Sequence changes in a minibinder against a putative starvation induced DNA binding protein

The target was a putative starvation induced DNA binding protein from Bacillota.

Target sequence: MGAGIGLPYEVRLEMALQLDDHQCALNVALHQYRKHHWLTEGAEAFHSLHHLLDEHIEKTSKHIDDIGERVARLGGVPTAHPVTQHELSYIKHEVEGRHSMRDFLRNDLEHELKIQEMLRKTIKRAHELGDWGTVEVLEDILVEREDLAYHLYSVLEDDTLVRGMTHLLDGNYDMAGDRPMPPDSKLQ

Starting binder sequence: DKKRIKTKIKRAIEWANFFMKEPIEEMSDDSDDDDDDEEMAERIKKAAIAFIKEIKEMIEEEEEDD

A model of the two together, with the target as the first chain:
């Protein structure tokens, strides 16, 4: 079936393949954000960061759905198997285990910057091919991804992660001091 | 990496075959077989061009990693 979209099948095929890459990458980002959301620790930064990551998860899930539906409408079959999604993704899930909060935020920001780069390439190509529906979907998503990245950048540039929790001056830097936590936190 | 490229090629081939199996509306009033063959050949050519472009992008990504 021509999927009901009045584009040549070769245009639909090319766009669907690129879009499937994006939804695969966003699924990797989603799983990584969930890990970081679960592991958010510390007193004050925990509340703010935990809430921020919850929003990142919500937006990422929505963007995955938007892109997956566009893939299907263009005539593709969105890749769903988690192993295959990770293989196709242009970003890779961070190494398993615990990272400091600063490190996992850097990992998340690196992913967002790569996602922005790859989205811009697809937007440019969709524009060249006259696939304005894909341009509209991806430009809306790009603006939101840029906002998510800006908030991560702002947290990483905020000196309060280093010294804003003054009670940590005595050597306890869990959330703001980038101290690694053991994989099993039961003895903390 | 070679595994990612292999998986992308496999998907692209599978989807190209899937798109080409979409029903082509029969030309009921003008059943010229040459026109149907030419349309199919053009679809195959355009799919091959898109496939080559996808492969080129994968190669460029590998060069940036090196």
């Amino acid at each position: 079936m021509g999927a009901g979209i009045g584009l040549p099948y070769e245009v639909r095929l090319e766009m669907a393949l690129q879009l499937d890459d994006h939804q695969c990458a966003l699924n990797v980002a989603l799983h990584q954000y969930r890990k970081h959301h679960w592991l958010t620790e510390g007193a004050e930064a925990f509340h703010s960061l935990h809430h921020l990551l919850d929003e990142h998860i919500e937006k990422t899930s929505k963007h995955i759905d938007d892109i997956g539906e566009r893939v299907a409408r263009l005539g593709g079959v969105p890749t769903a198997h988690p192993v295959t999604q990770h293989e196709l993704s242009y970003i890779k899930h961070e190494v398993e285990g615990r990272h400091s909060m600063r490190d996992f935020l850097r990992n998340d920001l690196e992913h967002e910057l790569k996602i922005q780069e790859m989205l811009r390439k697809t937007i440019k190509r969709a524009h060249e091919l006259g696939d304005w529906g894909t341009v509209e979907v991806l430009e809306d998503i790009l603006v939101e991804r840029e906002d998510l990245a800006y908030h991560l950048y702002s947290v990483l540039e905020d000196d309060t992660l280093v010294r804003g929790m003054t009670h940590l001056l005595d050597g306890n830097y869990d959330m703001a001091g980038d101290r690694p936590m053991p994989p099993d936190s039961k003895l903390q | 990496d070679k595994k990612r490229i292999k998986t992308k090629i496999k998907r692209a081939i599978e989807w190209a075959n899937f798109f080409m199996k979409e029903p082509i509306e029969e030309m009921s009033d003008d059943s010229d077989d040459d026109d149907d063959d030419e349309e199919m050949a053009e679809r195959i050519k355009k799919a091959a061009i898109a496939f080559i472009k996808e492969i080129k992008e994968m190669i460029e990504e590998e060069e940036e990693d090196d």

All structures and effects on binding were computed, not measured, and reflect how a structure prediction model judged the interface.

In trial 1, the binder changes p.Thr7Ile, p.Glu42Asp and p.Lys46Tyr were inconsequential for predicted binding relative to the starting design, the initial baseline. In helix 1, Ile7 packed against target Glu87 and Leu88 but lost threonine's hydrogen bond to Glu87. In helix 2, Tyr46 lay against target Tyr9 and Glu10 without the former salt bridge, while Asp42 gained a backbone hydrogen bond to Tyr9. Gains and losses may have cancelled.

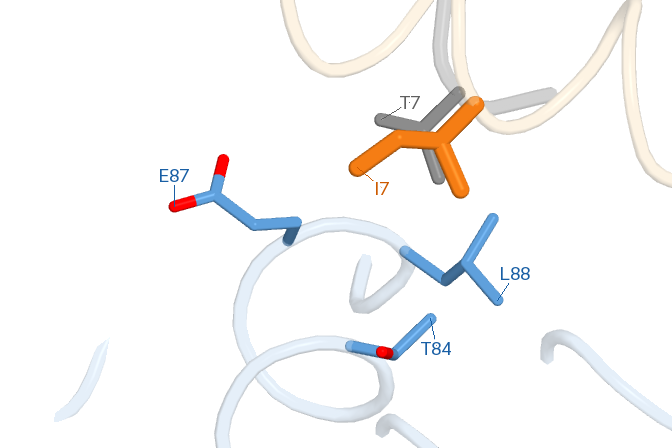
Binder p.Thr7Ile, with the old side chain gray, the new one orange, and target Thr84, Glu87 and Leu88 blue. Here and below, any dashes link polar atoms that lie close in one sampled model; the text goes by what most predictions agree on, which may be fewer bonds.

Trial 2 combined p.Ala16Ser, p.Lys46Glu and p.Glu57Val, and computed binding was essentially unchanged from the baseline. Reversing the charge at binder position 46 removed its salt bridge with target Glu10, suggesting that this pair was dispensable. The other positions had only grazed the target.

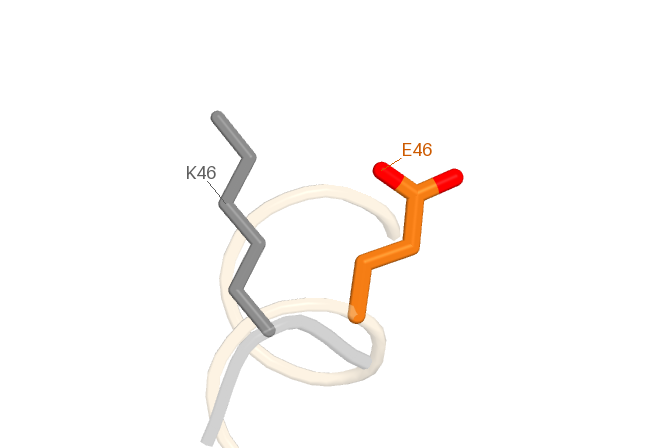
Binder p.Lys46Glu, with the old binder superimposed on the new pose.

With p.Arg11Lys, p.Met40Ala and p.Lys46Ala in trial 3, predicted binding moved downward. Binder Arg11, in helix 1, had formed salt bridges with target Asp20 and Asp21 and a hydrogen bond to the Leu17 backbone, whereas binder Met40 had no stable contact. Lysine preserved the charge at position 11, but the variant could not be placed reliably, leaving the cause unresolved.

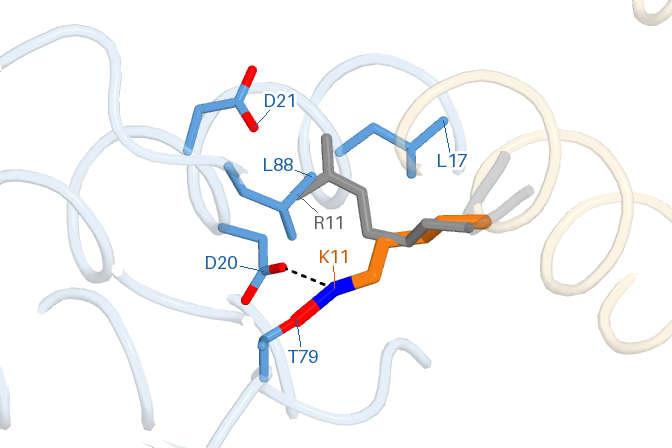
Binder p.Arg11Lys beside target Leu17, Asp20, Asp21, Thr79 and Leu88.

When placed in the baseline in trial 4, p.Arg4Leu, p.Arg11Tyr and p.Pro23Thr shifted modelled binding unfavorably. No dependable pose emerged. Binder Arg4 had hydrogen-bonded to the backbone of target Leu88 and Ser89, which a leucine side chain cannot do, and tyrosine offered the target aspartates no positive charge. Either loss could have contributed.

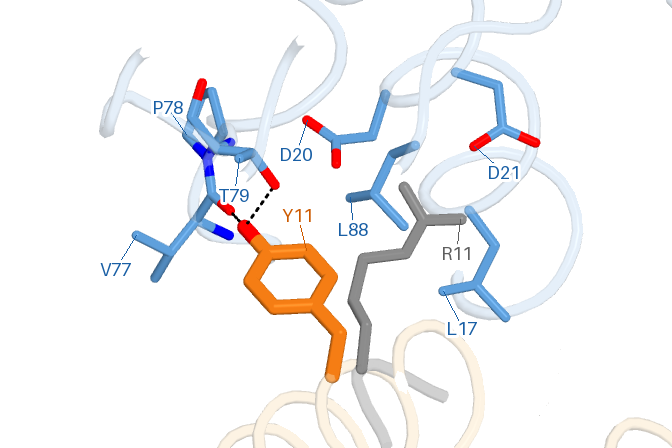
Binder p.Arg11Tyr with target residues including Leu17, Asp20, Asp21 and Leu88.

In trial 5, p.Ala12Leu, p.Ala47Val and p.Lys53Leu were predicted to leave complex formation largely unaffected. Binder Ala12 had rested on target Leu17, while the larger leucine only brushed Leu13 and Leu17. Replacing binder Lys53 removed a like charge near target Arg125, without evident net benefit.

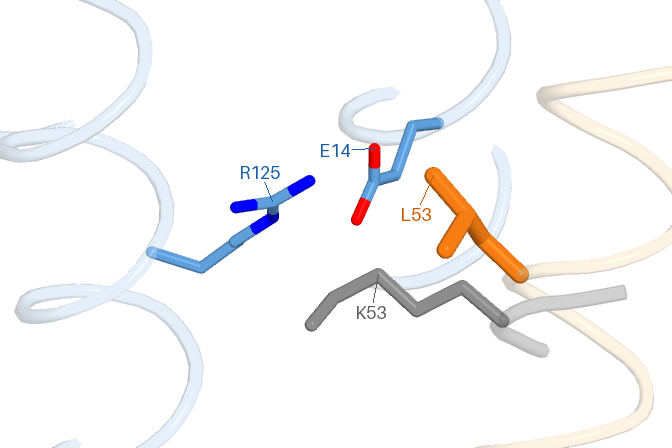
Binder p.Lys53Leu beside target Glu14 and Arg125.

For predicted binding, p.Arg11Lys, p.Pro23Val and p.Lys46Gly in trial 6 were harmful. Binder Arg11 and Lys46 had both paired with acidic target residues, while Pro23 had no steady partner. Glycine might have destabilized helix 2, but the complex was too uncertain for contacts to explain the result.

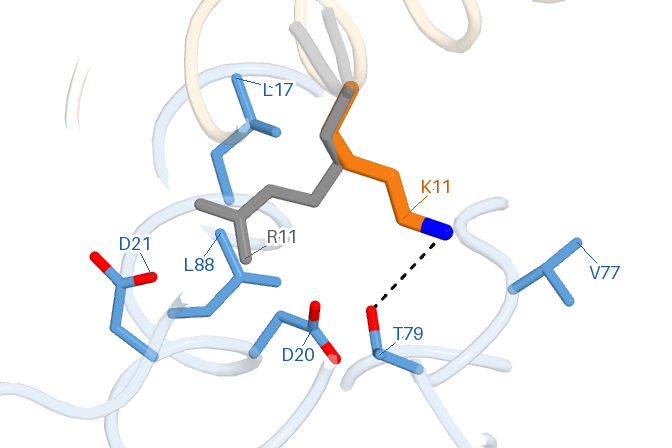
Binder p.Arg11Lys among target Leu17, Asp20, Asp21, Val77, Thr79 and Leu88.

Trial 7 introduced p.Arg11Met, p.Lys46Ile and p.Glu61Leu, and computed binding weakened relative to the baseline. The binder's placement was uncertain. Methionine could in principle mimic arginine's packing against target Leu17 and Leu88, but not its salt bridges, making the lost charge a plausible cause.

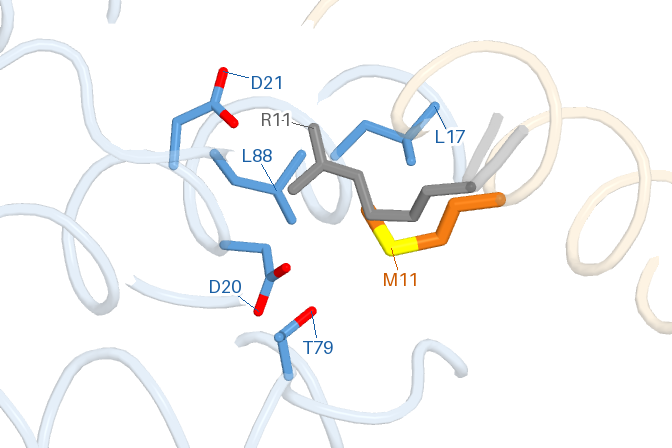
Binder p.Arg11Met near target Leu17, Asp20, Asp21, Thr79 and Leu88.

For p.Ala12Lys, p.Phe18Leu and p.Phe19Tyr in trial 8, the direction of predicted binding was downward. Binder Ala12 had sat against target Leu17, and binder Phe19 against target Tyr9, Arg12, Leu13, Gly75 and Gly76. An added charge or hydroxyl may have suited these largely nonpolar contacts poorly, although no reliable pose was available to check this.

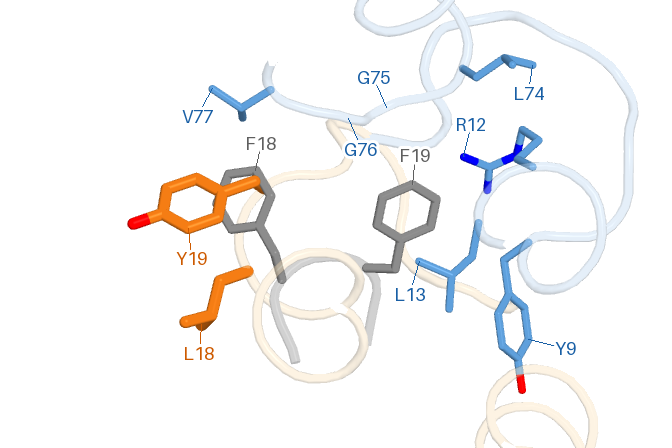
Binder p.Phe19Tyr and p.Phe18Leu overlaid on the earlier pose, near target Tyr9, Arg12, Leu13 and Leu74 to Val77.

Applied to the baseline in trial 9, p.Thr7Asn, p.Arg11Phe and p.Ala12Asn shifted predicted binding unfavorably. The model found no convincing arrangement. The changes removed the charge facing target Asp20 and Asp21 and put a polar amide where alanine had met target Leu17, either of which may have been costly.

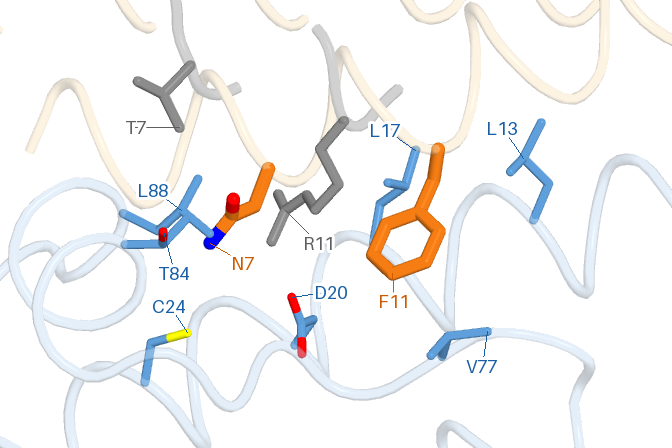
Binder p.Arg11Phe and p.Thr7Asn overlaid on the earlier pose, with target residues including Leu17, Asp20, Thr84 and Leu88.

In trial 10, p.Lys8Val, p.Arg11Lys and p.Trp15Met were predicted to disfavor complex formation. Binder Lys8 had paired with target Asp21, and binder Trp15 had covered target Ala16, Leu17, Asp20, Val71, Gly76 and Val77. Methionine probably could not replace that broad ring, but the pose was unreliable and this change was not isolated.

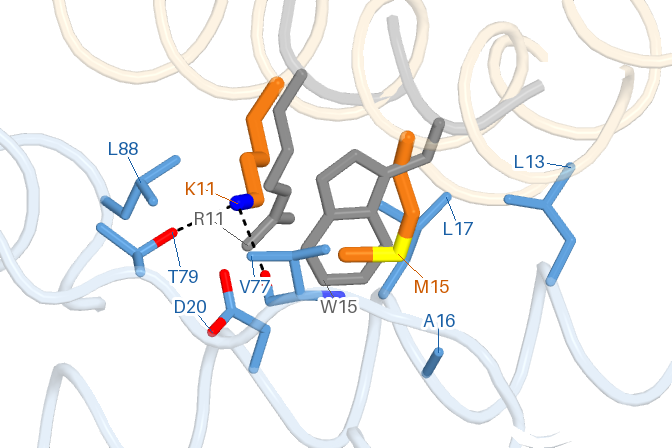
Binder p.Trp15Met and p.Arg11Lys with target residues including Ala16, Leu17, Asp20 and Val77.

For modelled binding, p.Ala12Met, p.Glu42Asn and p.Ile44Phe in trial 11 were of little consequence. Binder Met12 kept the packing against target Leu17, consistent with a tolerance for nonpolar residues there. Binder position 44 lost its backbone hydrogen bond to target Tyr9 at no apparent cost.

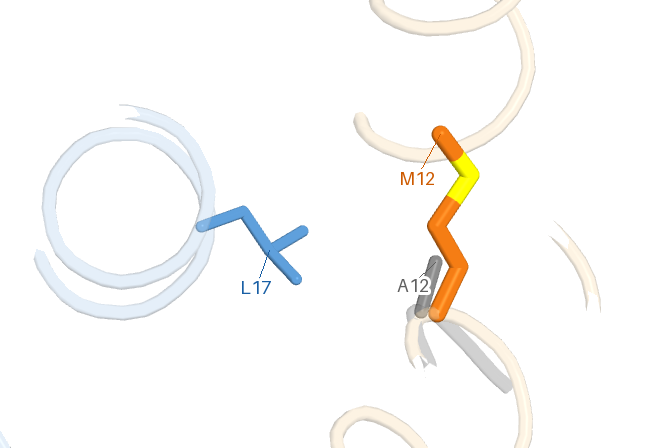
Binder p.Ala12Met beside target Leu17.

Trial 12 brought together p.Arg11Asn, p.Phe18Leu and p.Lys46Gln, and predicted binding was weaker than for the baseline. The new contacts could not be established. Short, neutral asparagine was unlikely to replace arginine against the target aspartates, whereas binder Phe18 had only skimmed target Gly75.

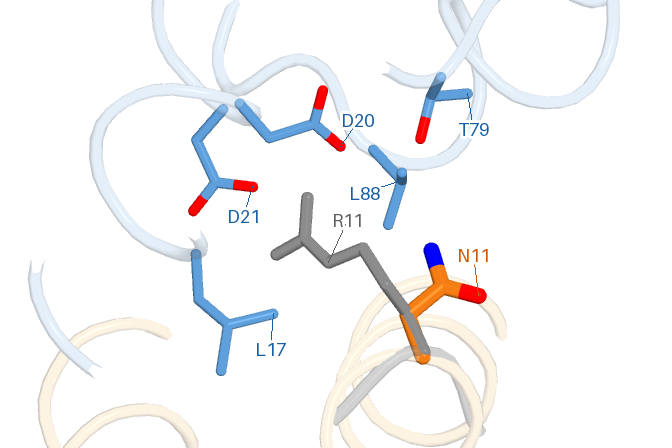
Binder p.Arg11Asn near target Leu17, Asp20, Asp21, Thr79 and Leu88.

With p.Ala16Met, p.Phe51Tyr and p.Met58Gln in trial 13, predicted binding moved sharply upward, and this variant became the baseline. Neither Phe51 nor Met58, both in binder helix 2, had made steady contact. Tyr51 now packed against target Leu17 and Gln18 and hydrogen-bonded to Asp21, while binder Gln58 met target Met118. Binder Met16, like alanine, scarcely reached target Leu13. Elsewhere, binder Pro23 and Glu26 engaged target Tyr9, and binder Lys8 replaced Arg4 in hydrogen-bonding to the target Leu88 backbone. The tyrosine hydroxyl plausibly helped anchor helix 2, although no change was tested alone.

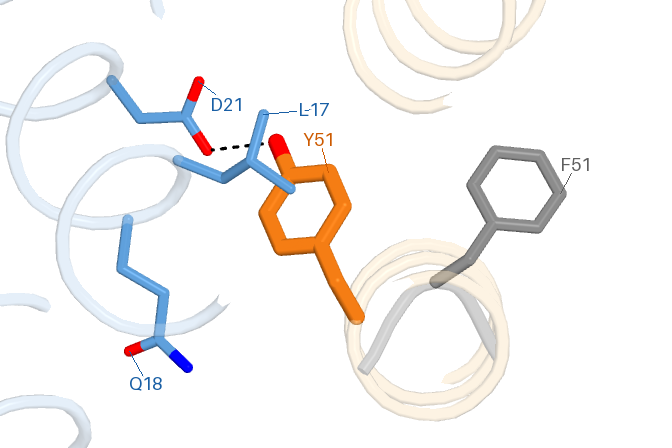
Binder p.Phe51Tyr beside target Leu17, Gln18 and Asp21, with the old binder superimposed on the new pose.

Placed in this baseline in trial 14, p.Lys8Val, p.Arg43Lys and p.Glu62Trp shifted computed binding unfavorably. Each change removed a salt bridge, to target Asp21, Glu10 and Lys114 respectively, and binder Glu61 also lost its pairing with target Lys121. Binder Trp62 lay against target Tyr90, Lys114 and Met118, but that packing apparently did not offset the combined losses.

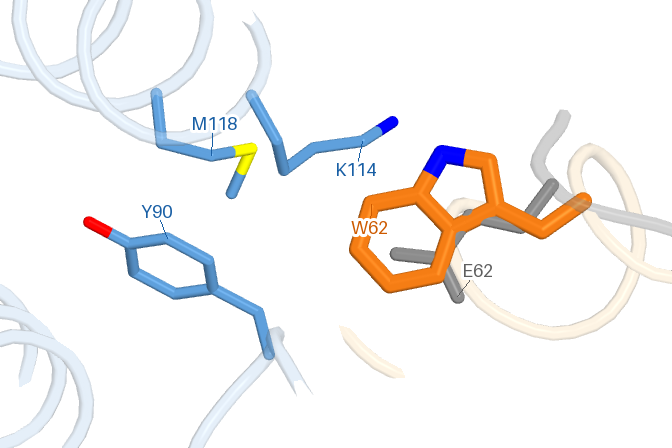
Binder p.Glu62Trp beside target Tyr90, Lys114 and Met118.

In trial 15, p.Lys8Val, p.Arg11Lys and p.Pro23Val were predicted to favor complex formation and were carried forward. Binder Lys11 retained the salt bridges to target Asp20 and Asp21 and the hydrogen bond to the Leu17 backbone. Binder Val23 packed against target Tyr9 as proline had, while binder Val8 gave up lysine's salt bridge and hydrogen bond. These contacts did not explain the gain. Each change had appeared in an unfavorable combination, suggesting that the surrounding sequence mattered.

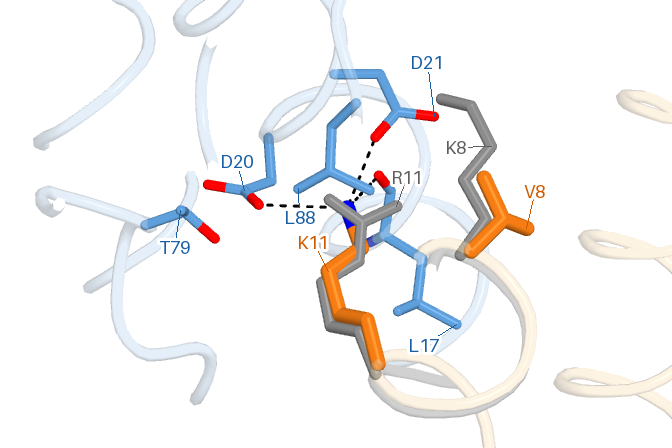
Binder p.Arg11Lys and p.Lys8Val near target Leu17, Asp20, Asp21, Thr79 and Leu88.

The best design combined the changes from trials 13 and 15 and was predicted to bind far better than the start, with a confidently modelled interface.

Final binder sequence: DKKRIKTVIKKAIEWMNFFMKEVIEEMSDDSDDDDDDEEMAERIKKAAIAYIKEIKEQIEEEEEDD

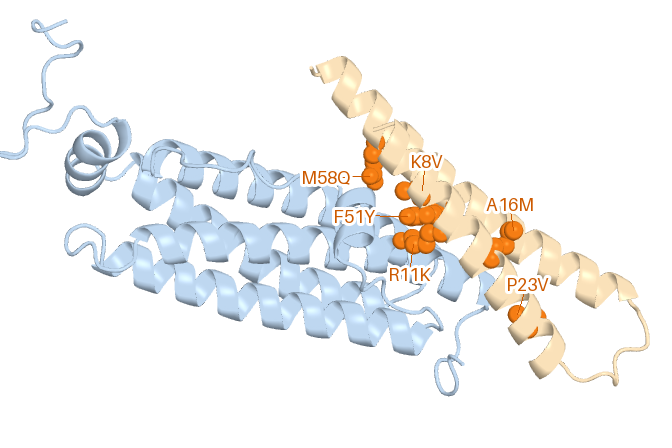
The final complex, with the target pale blue, the binder pale orange and side chains differing from the start as orange spheres.

Overall, the predictions favored a binder that engaged the target with both helices. On helix 1, they favored a positive residue at position 11 facing target Asp20 and Asp21, with lysine succeeding only in the design that already held the trial 13 changes. Large aromatics at binder positions 15 and 19 covered the target surface around Leu13, Leu17 and the Gly75 to Val77 loop, while binder Lys3 and Thr7 made polar contacts with target Glu87. On helix 2, the favored combination placed Tyr51 against target Leu17, Gln18 and Asp21, and Gln58 against target Met118, with binder Arg43, Glu61 and Glu62 pairing with target Glu10, Lys121 and Lys114 respectively. Although changes were only tested in groups, the predictions argued against a neutral residue at binder position 11, a polar one at 12, a smaller one at 15, and removing those helix 2 salt bridges together.